Side-chain swaps in a minibinder against a cyclic-AMP receptor-like protein

The target was a bacterial cyclic-AMP receptor-like protein: MGAVPSSNLARFDPKAFLDKVCSGQKVLKVPKGRSVFSQGDPADALFFLQQGKIKLAVVNDVGKEAVIGIVDAGQFFGEGCLTRQAVHTGAAFALQDCVVTAIPKKTMIAALRLHPELAEMFIALLLARIDRFEADLIDQLLHSSEKRLARLLLTMANYGGGETPLPVIPRISQETLAEMIGTTRSRVSHFMNKFRKAGLIEYDGEIVVYPALLQAALNDNLPAEQRN

The starting binder was: GRVTVTIESSESHLLANRELRELFKSQAERVGDISAAVGPRSVTLTADSGKVLELIDAARNFSRLLRFIESERRWRRAQ

Modelled complex:
Amino acid sequence: MGAVPSSNLARFDPKAFLDKVCSGQKVLKVPKGRSVFSQGDPADALFFLQQGKIKLAVVNDVGKEAVIGIVDAGQFFGEGCLTRQAVHTGAAFALQDCVVTAIPKKTMIAALRLHPELAEMFIALLLARIDRFEADLIDQLLHSSEKRLARLLLTMANYGGGETPLPVIPRISQETLAEMIGTTRSRVSHFMNKFRKAGLIEYDGEIVVYPALLQAALNDNLPAEQRN
Amino acid sequence: GRVTVTIESSESHLLANRELRELFKSQAERVGDISAAVGPRSVTLTADSGKVLELIDAARNFSRLLRFIESERRWRRAQ
């Protein structure tokens, strides 16, 4: 009885393995400009991009989008369906003609539960994509401390990540929040008050993050810092 | 069987902050029976394969938060 070493990820091809153990996969041709799924669609499948490029985005109530990232061939997307969500919380748009394999949610869940090695490999692939997306964002990270705080709160409350939000953030000090975004506690307190007065959050020990904060961030309508 | 995922930090001492470690642990408890071992350079998540969906969710959330904090620190050093 021993744990299977996880260091052999390079030898395990998850798509080839899934082809052997998952039935019901379907190949879709998605023309440039069409979506594979839209925000709010039933989350019944995840997808593997065989050819093309896919843009992942979240769209606000006035139709403005925030791009989460770009999916290249050889990558999975739409895996938010594997969470407790019933619907997609973002959209997937074809940036060029795409060939996409749709994998039924229930079949994938069964395979992941039955095969721990597949589960470890699949999770590693998802995490590598997150690493790539965050590296792309570092070049865009020029915003005020206020915007950084909003993004931190949304990330901790799991908004826009494809999962059911966890809108109540466990108790965390404003000093720790300030450290996480590279500012002072005093400035964090100031921004928190602005967010609360604007109806974007509440706090009384724990921090409650409302969907309005996500919408304000997507619309680029966060309160501007006022000085002087 | 058991499924284990390790998420490594590029920032030394980032995970020495006690409140951040407790946040990671409490979020694992909120999403299910996920065991989180938080070291100075890594977070290790473990669950039974029957809890793989909860593990996927926890791993994605931990990675996003950790990478966000790392990118904020890298940006500060470049200034």

All structures and changes in binding described here were predicted by computation, and none was checked by experiment.

Trial 1 made the swaps I7L/L23T in the starting binder, where strand residue I7 lay against target L127 and helix residue L23 against target M156. Predicted binding was reduced. L7 kept its contact and added target A3, but T23 only grazed M156, suggesting that threonine was too short and polar for this patch.

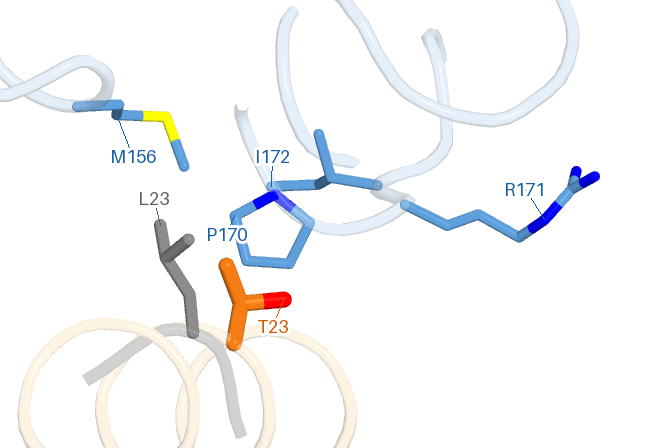
L23T is shown near target M156, P170 and I172, with the old side chain gray, the new one orange and target residues blue. These views use one predicted model apiece and draw its polar contacts as dashes; only those that persist from model to model count as bonds in the text.

Trial 2 tried S26V/R67W on the starting binder. S26 had skimmed target P170, and R67 had formed a salt bridge with target D131. Predicted binding was essentially unchanged. V26 settled against P170, while W67 hydrogen-bonded to D131 and also covered target E134 and A135, perhaps offsetting the lost charge pair.

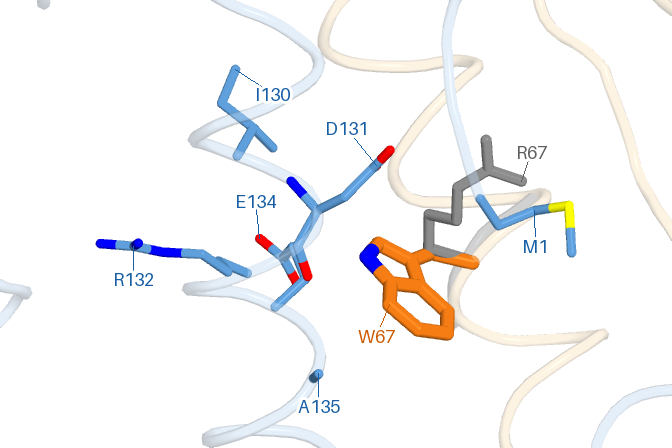
R67W is shown with target D131, E134 and A135.

Trial 3 was V3N/R73H. Strand residue V3 had nestled among target P116, A119 and E120, whereas R73 had no stable partner. The pair was expected to hurt binding. N3 hardly reached the target and H73 only brushed target E179, so the loss of valine's nonpolar packing was the likelier cause.

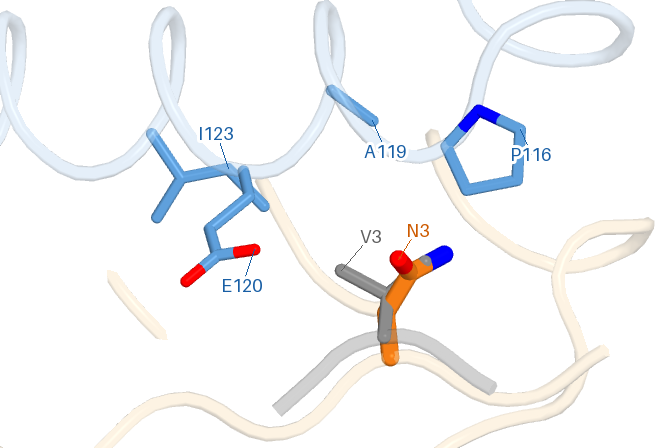
V3N is shown with target P116, A119 and E120.

Trial 4 introduced R30F/R73L. R30, in helix 2, had rested on target L166 and P170 and hydrogen-bonded to the backbone of target V168; R73 had no lasting contact. Predicted binding stayed about level. F30 moved to target T164 and L73 grazed target E179, suggesting that neither arginine was essential.

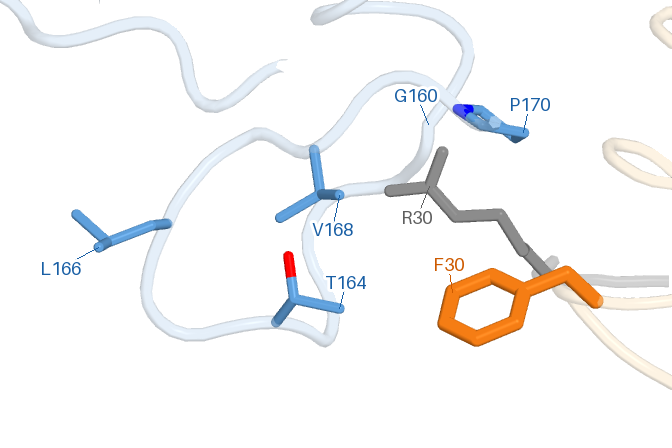
R30F is shown with target T164, L166, V168 and P170.

In trial 5, G1Y/R67Y replaced a terminal glycine at the edge of target P116 and the arginine paired with target D131. This was predicted to weaken binding greatly. The binder could not be placed reliably, leaving no contacts to explain the result.

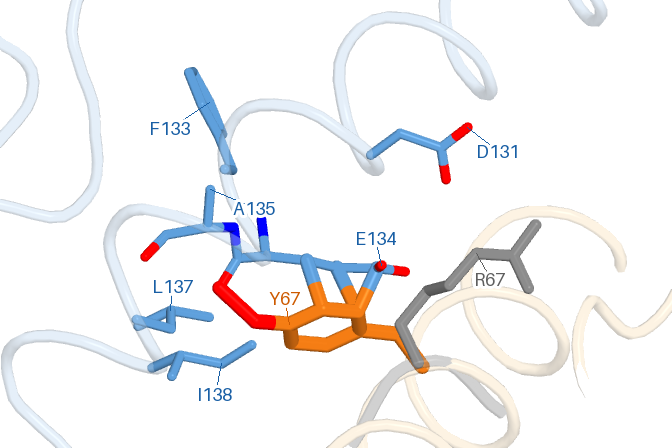
R67Y is shown with target D131, E134 and I138.

Trial 6 made G50S/L53K. Loop residue G50 had lightly touched target R113, and L53, in helix 3, had leaned on target L82 and I109. Predicted binding was reduced. S50 gained a backbone hydrogen bond to R113, but K53 brought a positive charge onto the hydrophobic patch and close to target K105, which probably outweighed it.

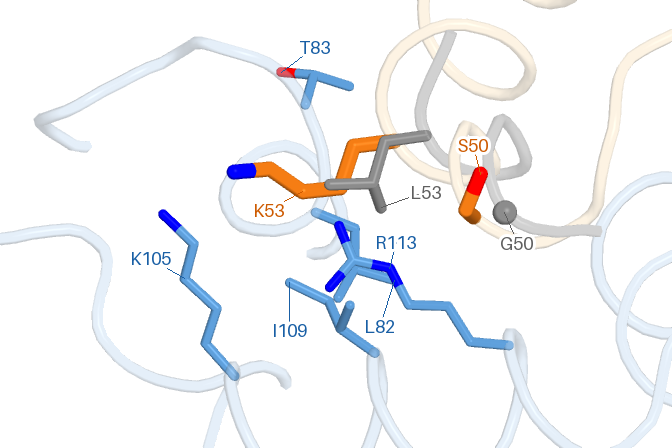
G50S/L53K is shown with target L82, K105, I109 and R113.

Trial 7, G50D/L53Y, replaced the same glycine beside target R113 and leucine on target L82 and I109. It was expected to hurt binding badly. Yet D50 made a backbone hydrogen bond to R113, and Y53 hydrogen-bonded to target T83 and K105. These gains did not explain the drop, though binder I56 lost target F122, hinting that the larger ring disturbed nearby packing.

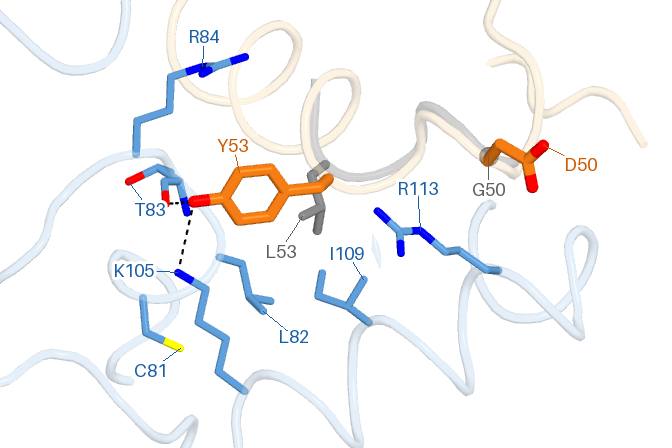
G50D/L53Y is shown with target L82, T83, K105 and R113.

Trial 8 was S49F/L65I. Loop residue S49 had hydrogen-bonded to the backbone of target R113, and L65 had sat loosely by target L152, T155, M156 and M180. Predicted binding fell sharply. No dependable bound structure emerged, so crowding by the phenylalanine or the β-branched isoleucine was only a guess.

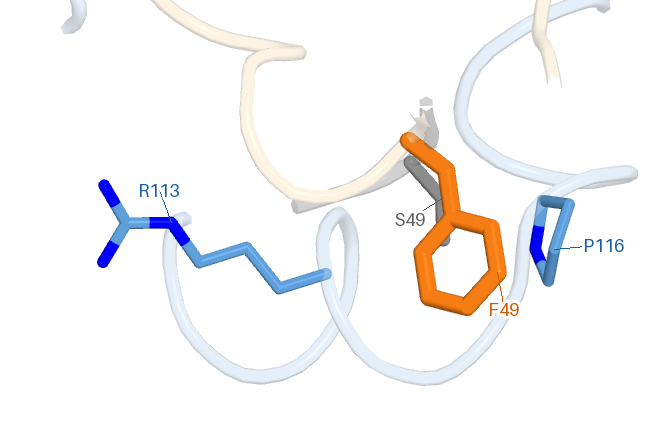
S49F is shown with target R113 and P116.

Trial 9 placed V52P/D57N in helix 3, where V52 had contacted target L112 and D57 had lain near the like charge of target E163. The swaps were predicted to weaken binding severely. The modelled complex was too uncertain to interpret, but proline, which lacks a backbone NH, may have distorted the helix.

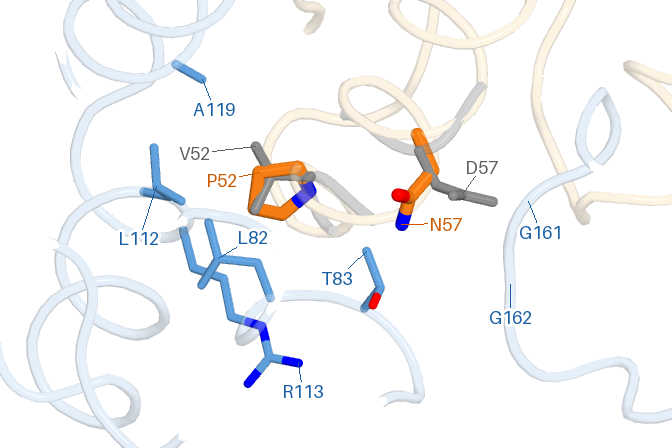
V52P/D57N is shown with target L112, R113 and G161.

Trial 10 tried R60E/R64K. R60 had lain across target I130, bonded to the backbone of target G161 and paired with target E163; R64 had made only glancing contacts. Predicted binding was about the same. Both new side chains rested on I130, with E60 near the like charge of target E79, so the salt bridge appeared dispensable.

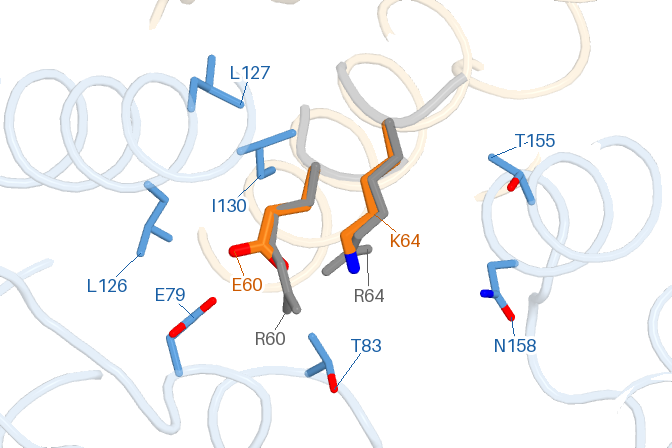
R60E/R64K is shown with target E79, I130 and N158.

In trial 11, R60Y/R76H changed that same arginine on target I130 and another on target G182. Predicted binding showed little change, and the starting binder remained the best design so far. Y60 retained I130, and H76 added a hydrogen bond to the G182 backbone. Packing seemed to matter more than charge at binder position 60.

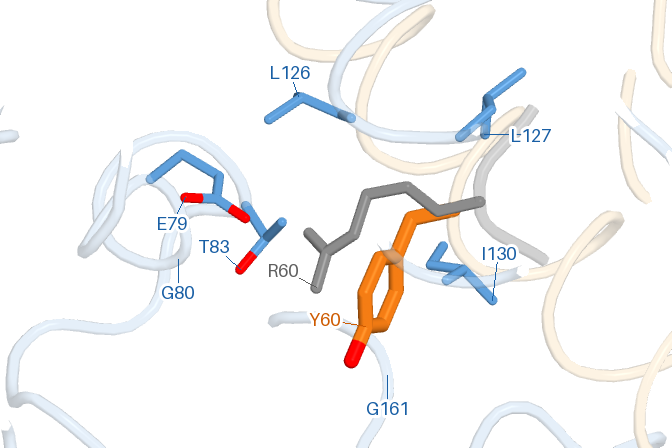
R60Y is shown with target E79, I130 and G161.

Trial 12 made R2K/S63A. R2 had skimmed target P116 and E120, and S63, in helix 3, had faced target I130. Predicted binding was improved, and both swaps were carried forward in the best design so far. The new residues had the same partners, so contacts alone did not explain the gain. Alanine favors helices and may have suited the nonpolar I130 better than a hydroxyl did, though neither swap was tried alone.

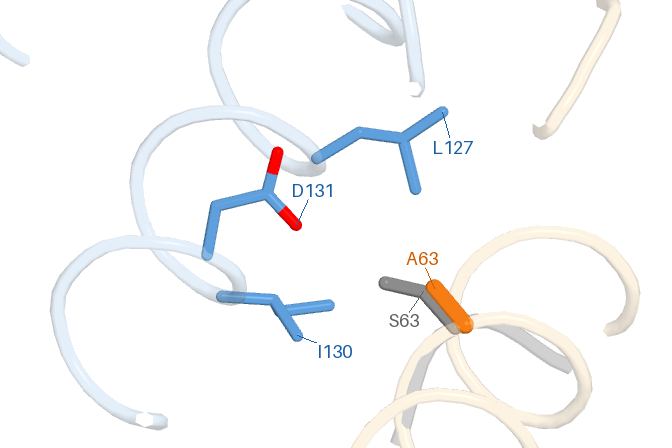
S63A is shown with target L127, I130 and D131.

Trial 13 added L23F/V52T to that design, in which L23 lay on target M156 and P170 and V52 on target L112 and R113. This was expected to hurt binding greatly. F23 reached target I169 as well, but binder Q27 lost its hydrogen bond to the M156 backbone, and T52 kept only faint contacts. Bulk at 23, polarity at 52 or both could have been responsible.

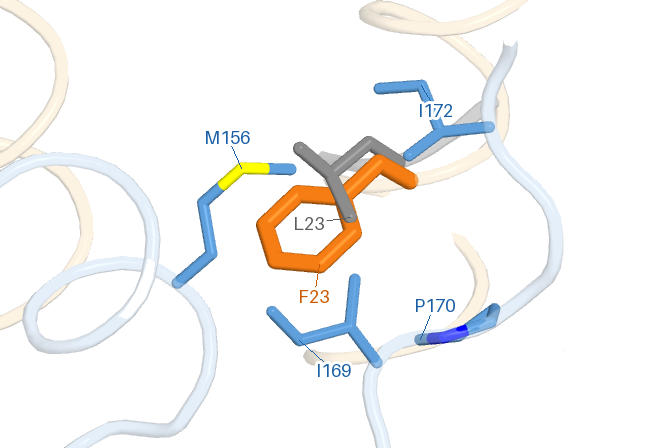
L23F is shown with target M156, I169 and P170.

Trial 14, S49K/A63I, replaced the serine bonded to target R113 and the alanine against target I130. Predicted binding was greatly reduced. K49 lost the hydrogen bond while reaching target P116, I63 spread onto target L127, and binder R64 came away from I130. Isoleucine may have been too large for this closely packed helix face, though the lysine could also have contributed.

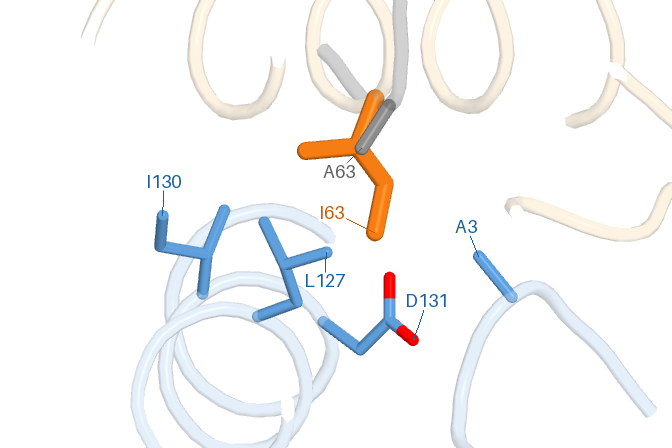
A63I is shown with target L127, I130 and D131.

Trial 15 was V5T/L55F, at two residues that met target I123 from the strand and helix 3. It was predicted to weaken binding by a wide margin. Both still touched I123, but binder V3 lost target A119, and binder R30 and S49 lost their hydrogen bonds to the target backbone. A buried hydroxyl or an oversized ring may have shifted the binder.

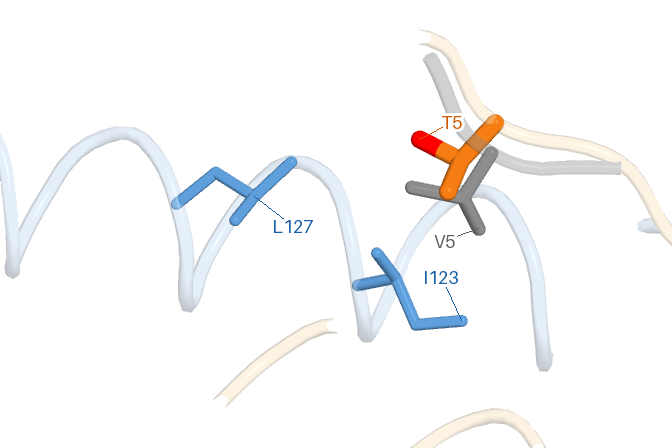
V5T is shown with target I123 and L127.

Trial 16 introduced S26A/N61M. S26 had grazed target P170, and N61, in helix 3, had hydrogen-bonded to target N158. The pair was expected to help binding and joined the best design so far. A26 remained a marginal contact, while M61 lay along target N158 and L166, and binder D57 took over hydrogen bonding to N158. Added nonpolar packing, a steadier helix 2 or both could account for the gain.

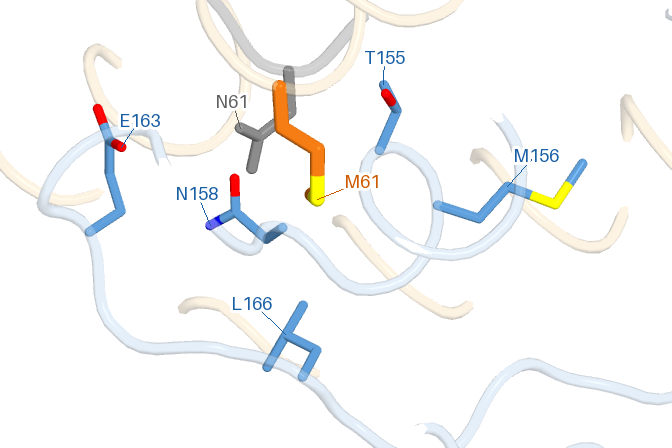
N61M is shown with target M156, N158 and L166.

Trial 17 applied S49P/S71A to the updated design, replacing serines that touched target R113 and I138, respectively. Predicted binding was effectively unchanged, and the swaps were not kept. A71 stayed on I138, and P49 stayed on R113 without the hydrogen bond. Losing that bond was therefore unlikely to explain the earlier drops by itself.

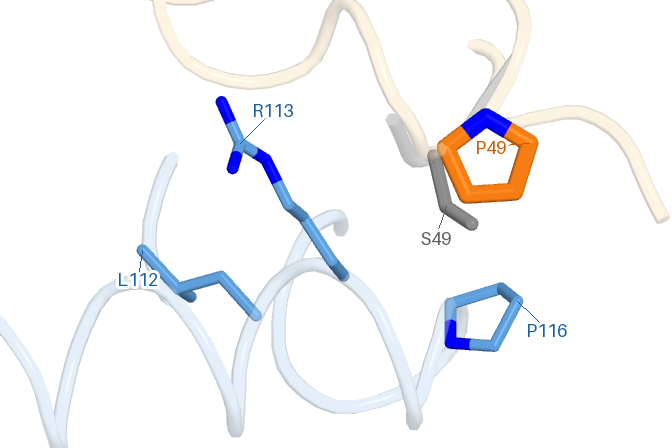
S49P is shown with target L112, R113 and P116.

Trial 18 made V3A/V5P in the strand, where V3 had covered target P116, A119 and E120 and V5 had met target I123. Predicted binding was reduced. Binder A3 retained only P116, while P5 still touched I123. The smaller side chain at 3 and proline's poor fit to a strand were both plausible causes.

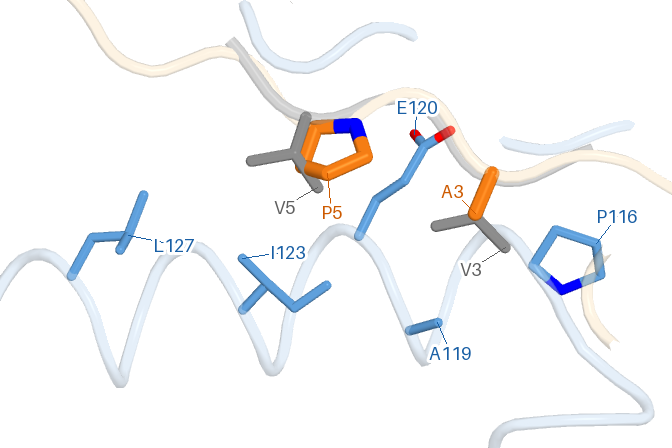
V3A/V5P is shown with target P116, A119, E120 and I123.

The best design overall carried R2K/S26A/N61M/S63A and was predicted to bind better than the start: GKVTVTIESSESHLLANRELRELFKAQAERVGDISAAVGPRSVTLTADSGKVLELIDAARMFARLLRFIESERRWRRAQ

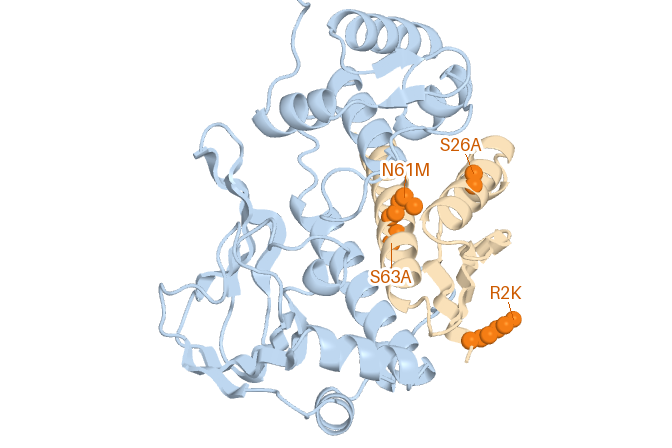
The final complex is shown with the target pale blue, the binder pale orange and the side chains changed from the start as orange spheres.

The predictions favored medium-sized aliphatic side chains on the target's nonpolar patches: binder V3 on target P116 and A119, V5 and L55 on target I123, V52 on target L112, L53 on target L82 and I109, and L23 on target M156. Both improvements came from paired swaps that made helix positions less polar, giving A63 against target I130, M61 against target L166 and A26 near target P170. Binder E19, L20, I56, F68, I69 and E72 also formed part of the modelled interface but were never varied.

Binder positions 30 and 60 tolerated quite different chemistry, 49 accepted proline and 67 accepted tryptophan, although pairs containing S49F, S49K or R67Y fared far worse. Because every swap had a partner, individual blame remained uncertain. The pattern argued against polar residues at binder positions 3, 5, 23, 52 and 53, extra bulk at 23, 49, 53, 55 and 63, and proline at 5 or 52, even where a swap added contacts.